User: The target is the autophagy-related protein from Tupanvirus.

Target sequence: MNKNKLTLGEKCIQIYPNKIPIIVNLKNINVTNFNNKFLVENDIEMSYVLVIIRRKIRIAHNESLCMFIGNNLVDSPDLVSTFYSKYKNQNDGCLHITVCKQNIFGK

Starting minibinder: SPGVAPDEDRYLRSLVERLLKELSKAQILGILQAILDSRTDAQREAIVAEGSKGLSEQARRAVKGAAQMKRQFGEAAAPLIRRMIEIVRAAP

Here is the predicted structure of the unmutated complex.
């Protein structure tokens, strides 16, 4: 019926075919005016996404962050594009990442 | 280096380690200094193209990763790139 309607993520990729649309959800991190929508190069590593997010939220350098997709901890050096292919949200066409402070005791 | 968090430092070390497998310290320092000094995307693209010649995919991505930090953050990338330079200089 409405198969010719593109999701937000698909529209972004039509305009910027070498970018990956990411939505970041901050858990227990209080930042005012955080823009949670990102387009990143398709050939960057997931660990670089954390560098981007840390710099945007200006968290203290002694506080560690971790990333989740759903309930799965992201601890792989794989590309953002690999994670996008596996885990993109079917409803909006974007990769949803949750960022939270890592536990003080390594968790 | 001030302004580099531990998880950022781990990422930077991983880039340097990939580069050291395939390039001399002098080659890496030259690439990193050129990125640090760059002012335009065209300059950075040229640095990546020249610096990545003959490298494996992993090393090529490491050169690009350094350039992407400068493109993304401009002058705020300087602590990150200077930290990479420090890591290179400290390597055996």
């Amino acid at each position: 019926m409405n198969k010719n309607k593109l999701t937000l993520g698909e529209k972004c990729i039509q305009i910027y075919p070498n970018k990956i649309p990411i939505i970041v959800n901050l858990k227990n991190i209080n930042v005012t005016n955080f823009n949670n929508k990102f387009l990143v190069e398709n050939d960057i590593e997931m660990s670089y996404v954390l560098v981007i997010i840390r710099r945007k939220i200006r968290i203290a350098h002694n506080e560690s962050l971790c990333m989740f997709i759903g309930n799965n901890l992201v601890d792989s050096p794989d590309l953002v594009s690999t994670f996008y292919s596996k885990y993109k949200n079917q409803n909006d066409g974007c990769l949803h990442i949750t960022v939270c402070k890592q536990n003080i005791f390594g968790k | 280096s001030p302004g580099v968090a531990p998880d950022e430092d781990r990422y930077l070390r991983s880039l340097v380690e990939r580069l050291l497998k395939e390039l001399s310290k002098a080659q890496i320092l030259g690439i990193l200094q050129a990125i640090l000094d760059s002012r335009t995307d065209a300059q950075r693209e040229a640095i990546v193209a020249e610096g990545s010649k003959g490298l494996s995919e992993q090393a090529r991505r490491a050169v690009k990763g350094a350039a992407q930090m400068k493109r993304q953050f401009g002058e705020a990338a300087a602590p990150l790139i200077r930290r990479m330079i420090e890591i290179v200089r400290a390597a055996p």

Every structure and binding verdict here comes from computation, not experiment.

Does binding get worse or better with V4→P/A5→L? In the binder's opening loop, V4 grazes the target's R55, and A5 rests on its R54 and H61.

Expert: Worse, most likely. No reliable bound arrangement emerges, so contacts cannot explain why. The starting design remains the running best.

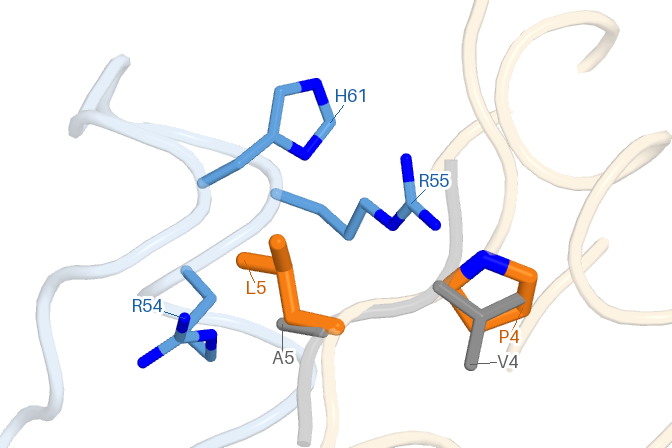
V4→P/A5→L near the target's R54, R55 and H61, with old side chains gray, new ones orange and target residues blue. The close-ups each come from a single predicted structure, whose polar contacts are dashed; the text goes by what most predictions agree on, which may be fewer bonds.

User: Does I81→L cost us any binding? I81, in helix 5, has no steady target contact.

Expert: No, it gains predicted binding and becomes the running best. L81 makes no steady contact either, but the binder's F73 now meets the target's V51, and A76's backbone hydrogen-bonds to the target's R55. Leucine may subtly adjust how the helices sit.

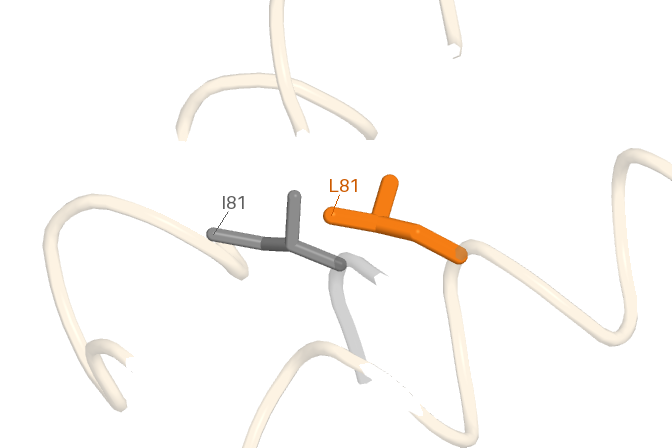
I81→L, with no target residue close enough to draw.

User: Does D7→M/R61→Y/A76→K give the target a stronger partner? D7, in helix 1, salt-bridges the target's R54 and hydrogen-bonds to its L65 backbone. R61 leans on the target's L79, and A76 has that bond to R55.

Expert: No, a far weaker one is predicted, with no trustworthy placement on the target. Losing D7's charge may contribute, but the three mutations cannot be separated.

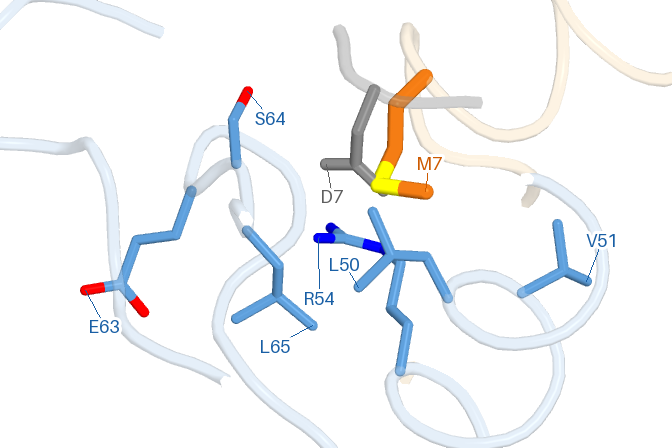
D7→M amid the target's L50, R54 and L65.

User: Is binding worse or better with K64→A/Q68→R, in helix 4? K64 salt-bridges the target's D43, and Q68 lies against its Y48.

Expert: Far better, most likely, and this candidate becomes the running best. A64 gives up its bridge, but R68 pairs with the target's E41 and D43 while resting on I44 and Y48. Arginine's long stem and positive tip plausibly suit this greasy patch with an acidic rim, though neither mutation is tried alone.

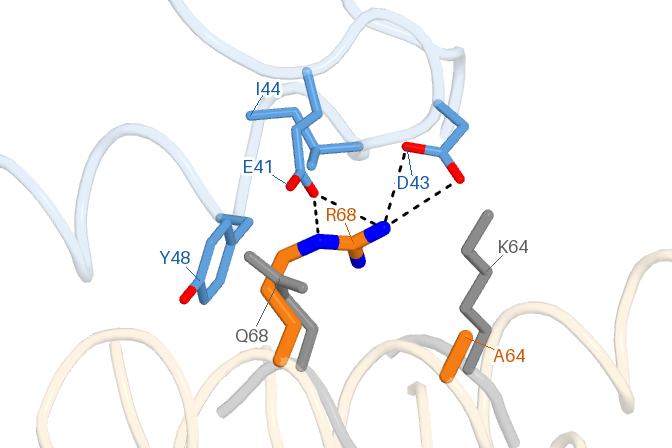
K64→A/Q68→R beside the target's E41, D43, I44 and Y48.

User: Is there a cost to R10→P? R10, in helix 1, only brushes the target's S64, L65 and Q102.

Expert: Yes, predicted binding is lost. P10 has no steady contact, the binder's A5 leaves the target's H61, and Y11 leaves the target's V51. Proline lacks the backbone hydrogen a helix needs, so it probably distorts this stretch.

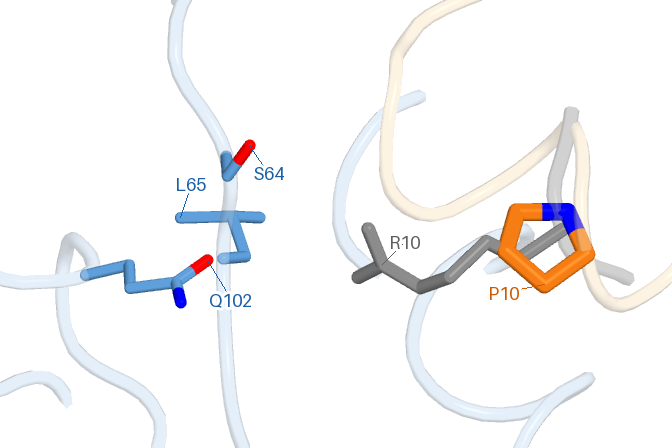
R10→P near the target's S64, L65 and Q102.

User: Would E8→H/R61→N make a stronger partner than the running best? E8 lies on the target's R54 and salt-bridges its R55, while R61 touches its L79.

Expert: No, a much weaker one, by prediction, and the model cannot dock it convincingly. Removing an acid that faces two arginines is a plausible cause, but N61 may share the blame.

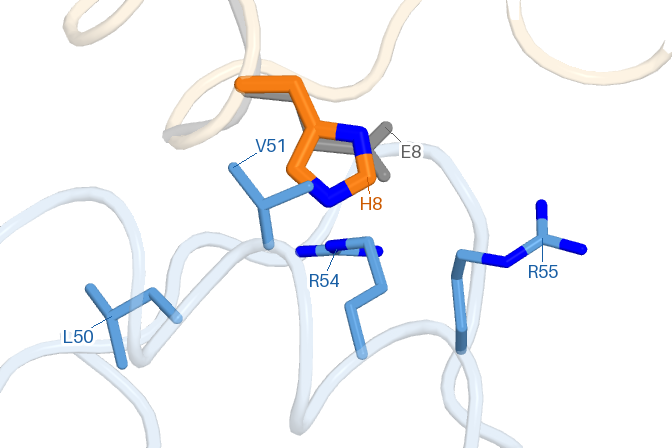
E8→H by the target's R54 and R55.

User: Which way does binding go with E8→D/Y11→F/R61→K? E8 and R61 have those same contacts, and Y11 sits on the target's S47, Y48 and V51.

Expert: It most likely worsens. D8 keeps the bridge to the target's R55 but no longer lies on R54. F11 keeps tyrosine's contacts, and K61 merely skims the target's D43. Shorter reach at position 8 or the missing hydroxyl at 11 could matter.

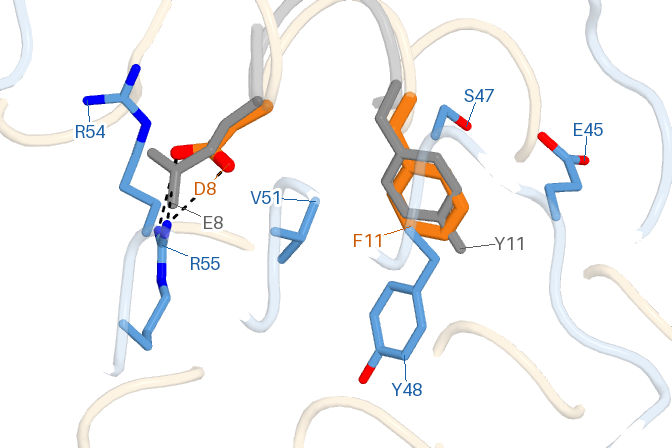
E8→D/Y11→F facing the target's S47, Y48, V51, R54 and R55.

User: Do we lose anything with D7→R/R68→K/L80→F? D7 holds the target's R54 and L65, R68 bridges its E41 and D43, and L80 grazes its V51 and R55.

Expert: Yes, a great deal of predicted binding, and no dependable complex forms. R7 would put positive charge beside the target's R54, so repulsion is one suspect among three changes.

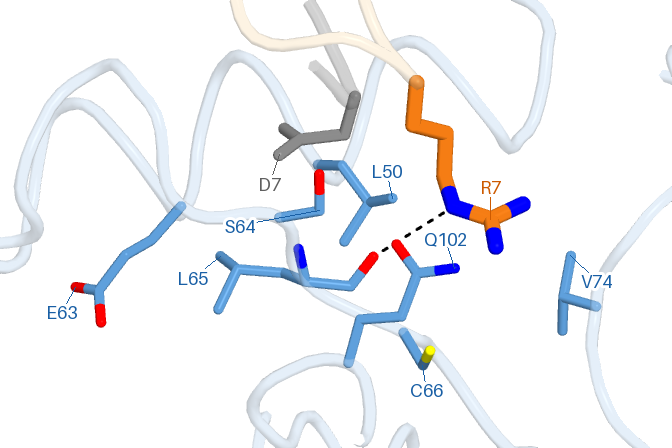
D7→R near the target's L50, E63, S64 and L65.

User: Does the target get a stronger partner from Y11→W/Q72→V? Y11 covers the target's S47, Y48 and V51, and Q72 hydrogen-bonds to its Y48.

Expert: No, a far weaker one is expected. W11 touches the same residues, but V72 hardly reaches the target's Y48, and the binder's M69 and F73 lose that ring too. D7's bond to the target's L65 also goes. Tryptophan's bulk or the missing glutamine may unsettle the fit.

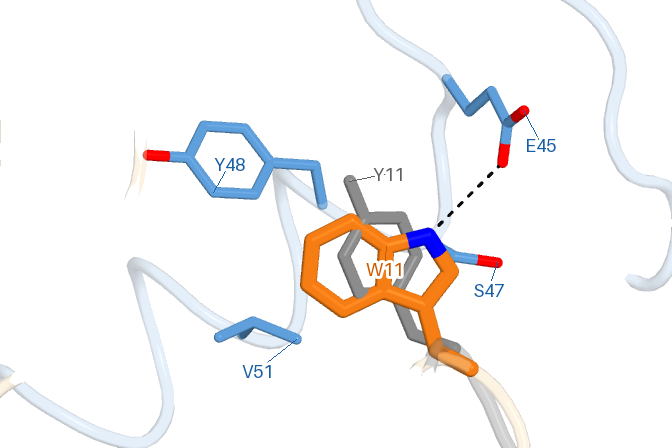
Y11→W against the target's S47, Y48 and V51.

User: Is Y11→H/A64→K/I87→L worse or better for binding? Y11 sits as before, while A64 and I87 have no steady target contact.

Expert: Better, most likely, making this the running best. H11 keeps the packing and adds a hydrogen bond to the target's S47, K64 restores the bridge to its D43, and L87 still makes no steady contact. Either polar link could explain the gain.

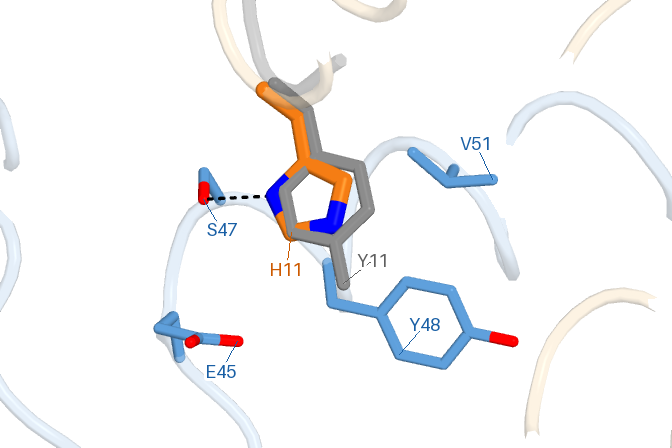
Y11→H beside the target's S47, Y48 and V51.

User: Does P2→L/R10→Q/R18→Q cost any binding? P2 brushes the target's H61, R10 now hydrogen-bonds to its S64 and L65 backbone, and R18 salt-bridges its E45.

Expert: No cost; predicted binding holds, and the running best stays. None of the new residues makes steady contact, while the binder's D7 picks up the target's L50. The lost links seem dispensable, which suggests proline's earlier harm came through the backbone.

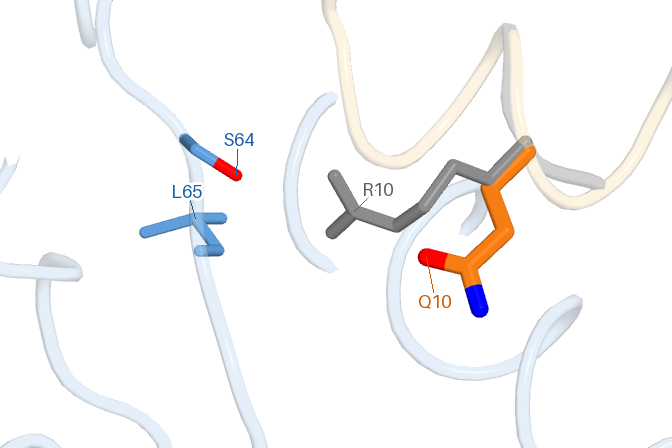
R10→Q near the target's S64 and L65.

User: Is D7→K/R18→M/R71→W a stronger partner? These residues salt-bridge the target's R54, E45 and E41, respectively.

Expert: No, it is predicted to be far weaker. All three bridges vanish. K7 keeps the bond to the target's L65 backbone and meets L50, while M18 and W71 find no steady contact. Since R18 seemed expendable, positions 7 and 71 are the likelier causes.

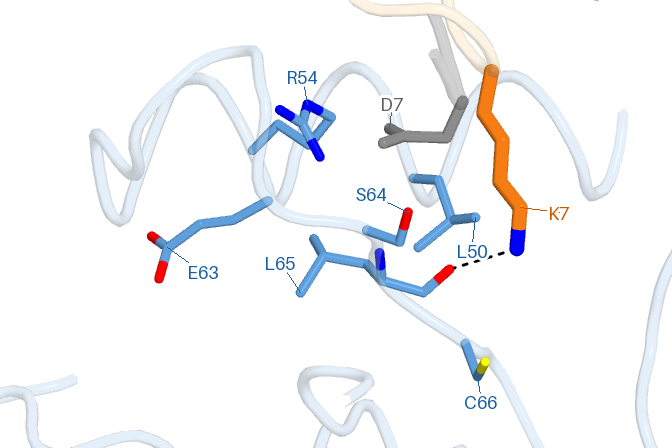
D7→K among the target's L50, R54 and L65.

User: Does binding worsen or improve with D7→L alone? D7 bridges the target's R54, and both touches and hydrogen-bonds to its L65.

Expert: It most likely worsens. L7 nestles against the target's L50, R54 and L65 but makes neither polar link. Greasy contact apparently cannot replace aspartate's, consistent with every other candidate that changes D7.

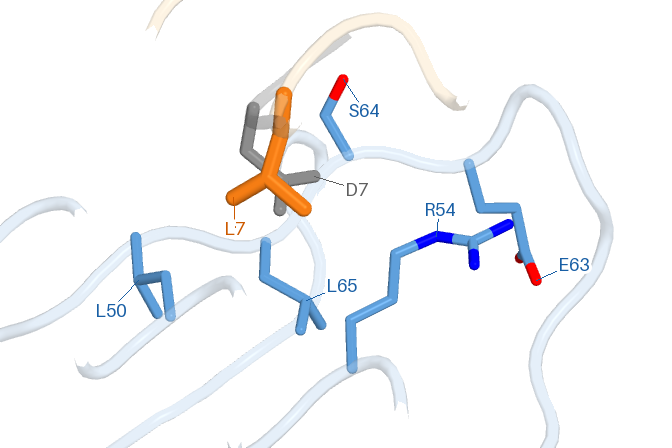
D7→L against the target's L50, R54 and L65.

User: Is anything lost with R61→L? R61, in helix 4, rests on the target's L79.

Expert: No, modelled binding holds, and the running best is unchanged. L61 touches the target's L79 and D43, so positive charge seems unnecessary here.

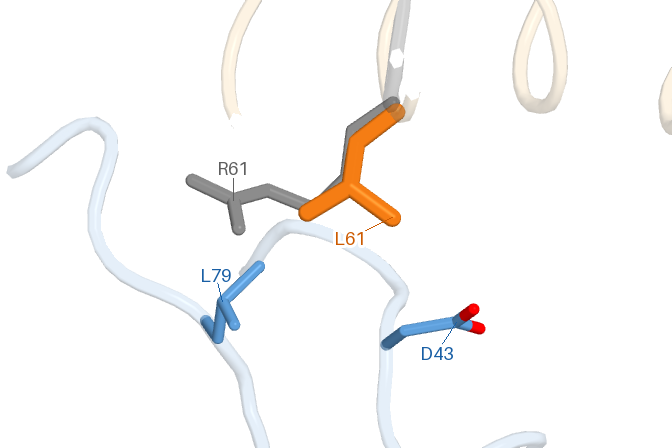
R61→L by the target's D43 and L79.

User: Would P2→S/R68→N give a stronger partner? P2 skims the target's H61, while R68 bridges its E41 and D43 and lies on I44 and Y48.

Expert: No, a far weaker one in the prediction. S2 has no steady contact, and N68, short and neutral, loses both bridges and scarcely reaches the surface. Replacing P2 was tolerated earlier, so losing R68 is the probable cause.

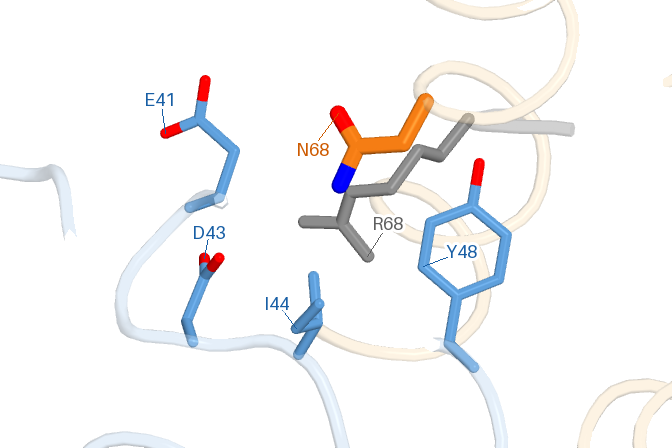
R68→N facing the target's E41, D43, I44 and Y48.

User: Is binding worse or better with G3→F/F73→E? G3 grazes the target's H61, and F73, in helix 4, covers its Y48, V51, I52 and R55.

Expert: Far worse, most likely. F3's backbone hydrogen-bonds to the target's H61, and E73 bridges its R55 but abandons Y48, V51 and I52. A salt bridge probably cannot repay that lost hydrophobic cover, though F3 may contribute.

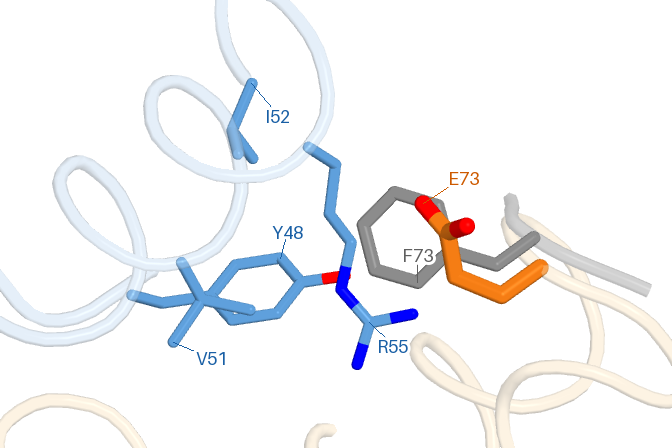
F73→E near the target's Y48, V51, I52 and R55.

User: Which design comes out best, and what does this target want?

Expert: The best carries Y11→H/Q68→R/I81→L/I87→L and is predicted to bind far better than the start.

Final sequence: SPGVAPDEDRHLRSLVERLLKELSKAQILGILQAILDSRTDAQREAIVAEGSKGLSEQARRAVKGAARMKRQFGEAAAPLLRRMIELVRAAP

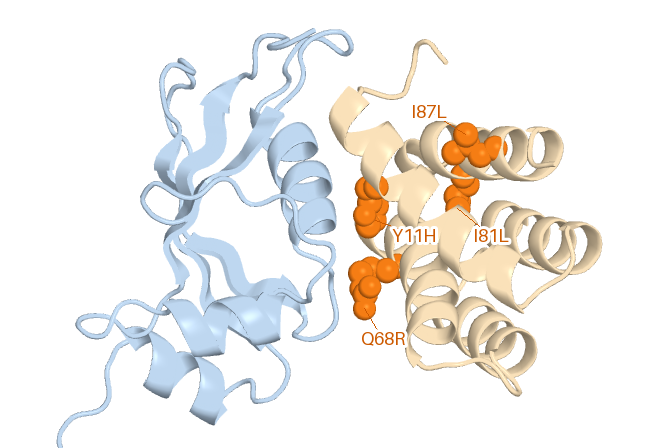
The final complex, target pale blue and binder pale orange, with side chains that differ from the start as orange spheres.

The predictions favor a hydrophobic center flanked by matched charges. On the binder, F73 and M69 cover the target's patch around Y48, Q72 hydrogen-bonds to that tyrosine, and a compact polar ring, H11, reaches the target's S47. Acids at binder positions 7 and 8 suit the target's R54 and R55, while R68, supported by K64 and R71, suits its E41 and D43. Leucine at 81 appears to help indirectly, and positions 2, 18 and 61 look more forgiving.

The predictions argue against replacing D7 or putting proline at 10. Less certainly, because these mutations come in groups, they also disfavor shortening R68, removing E8's charge, enlarging position 11 or making position 73 acidic.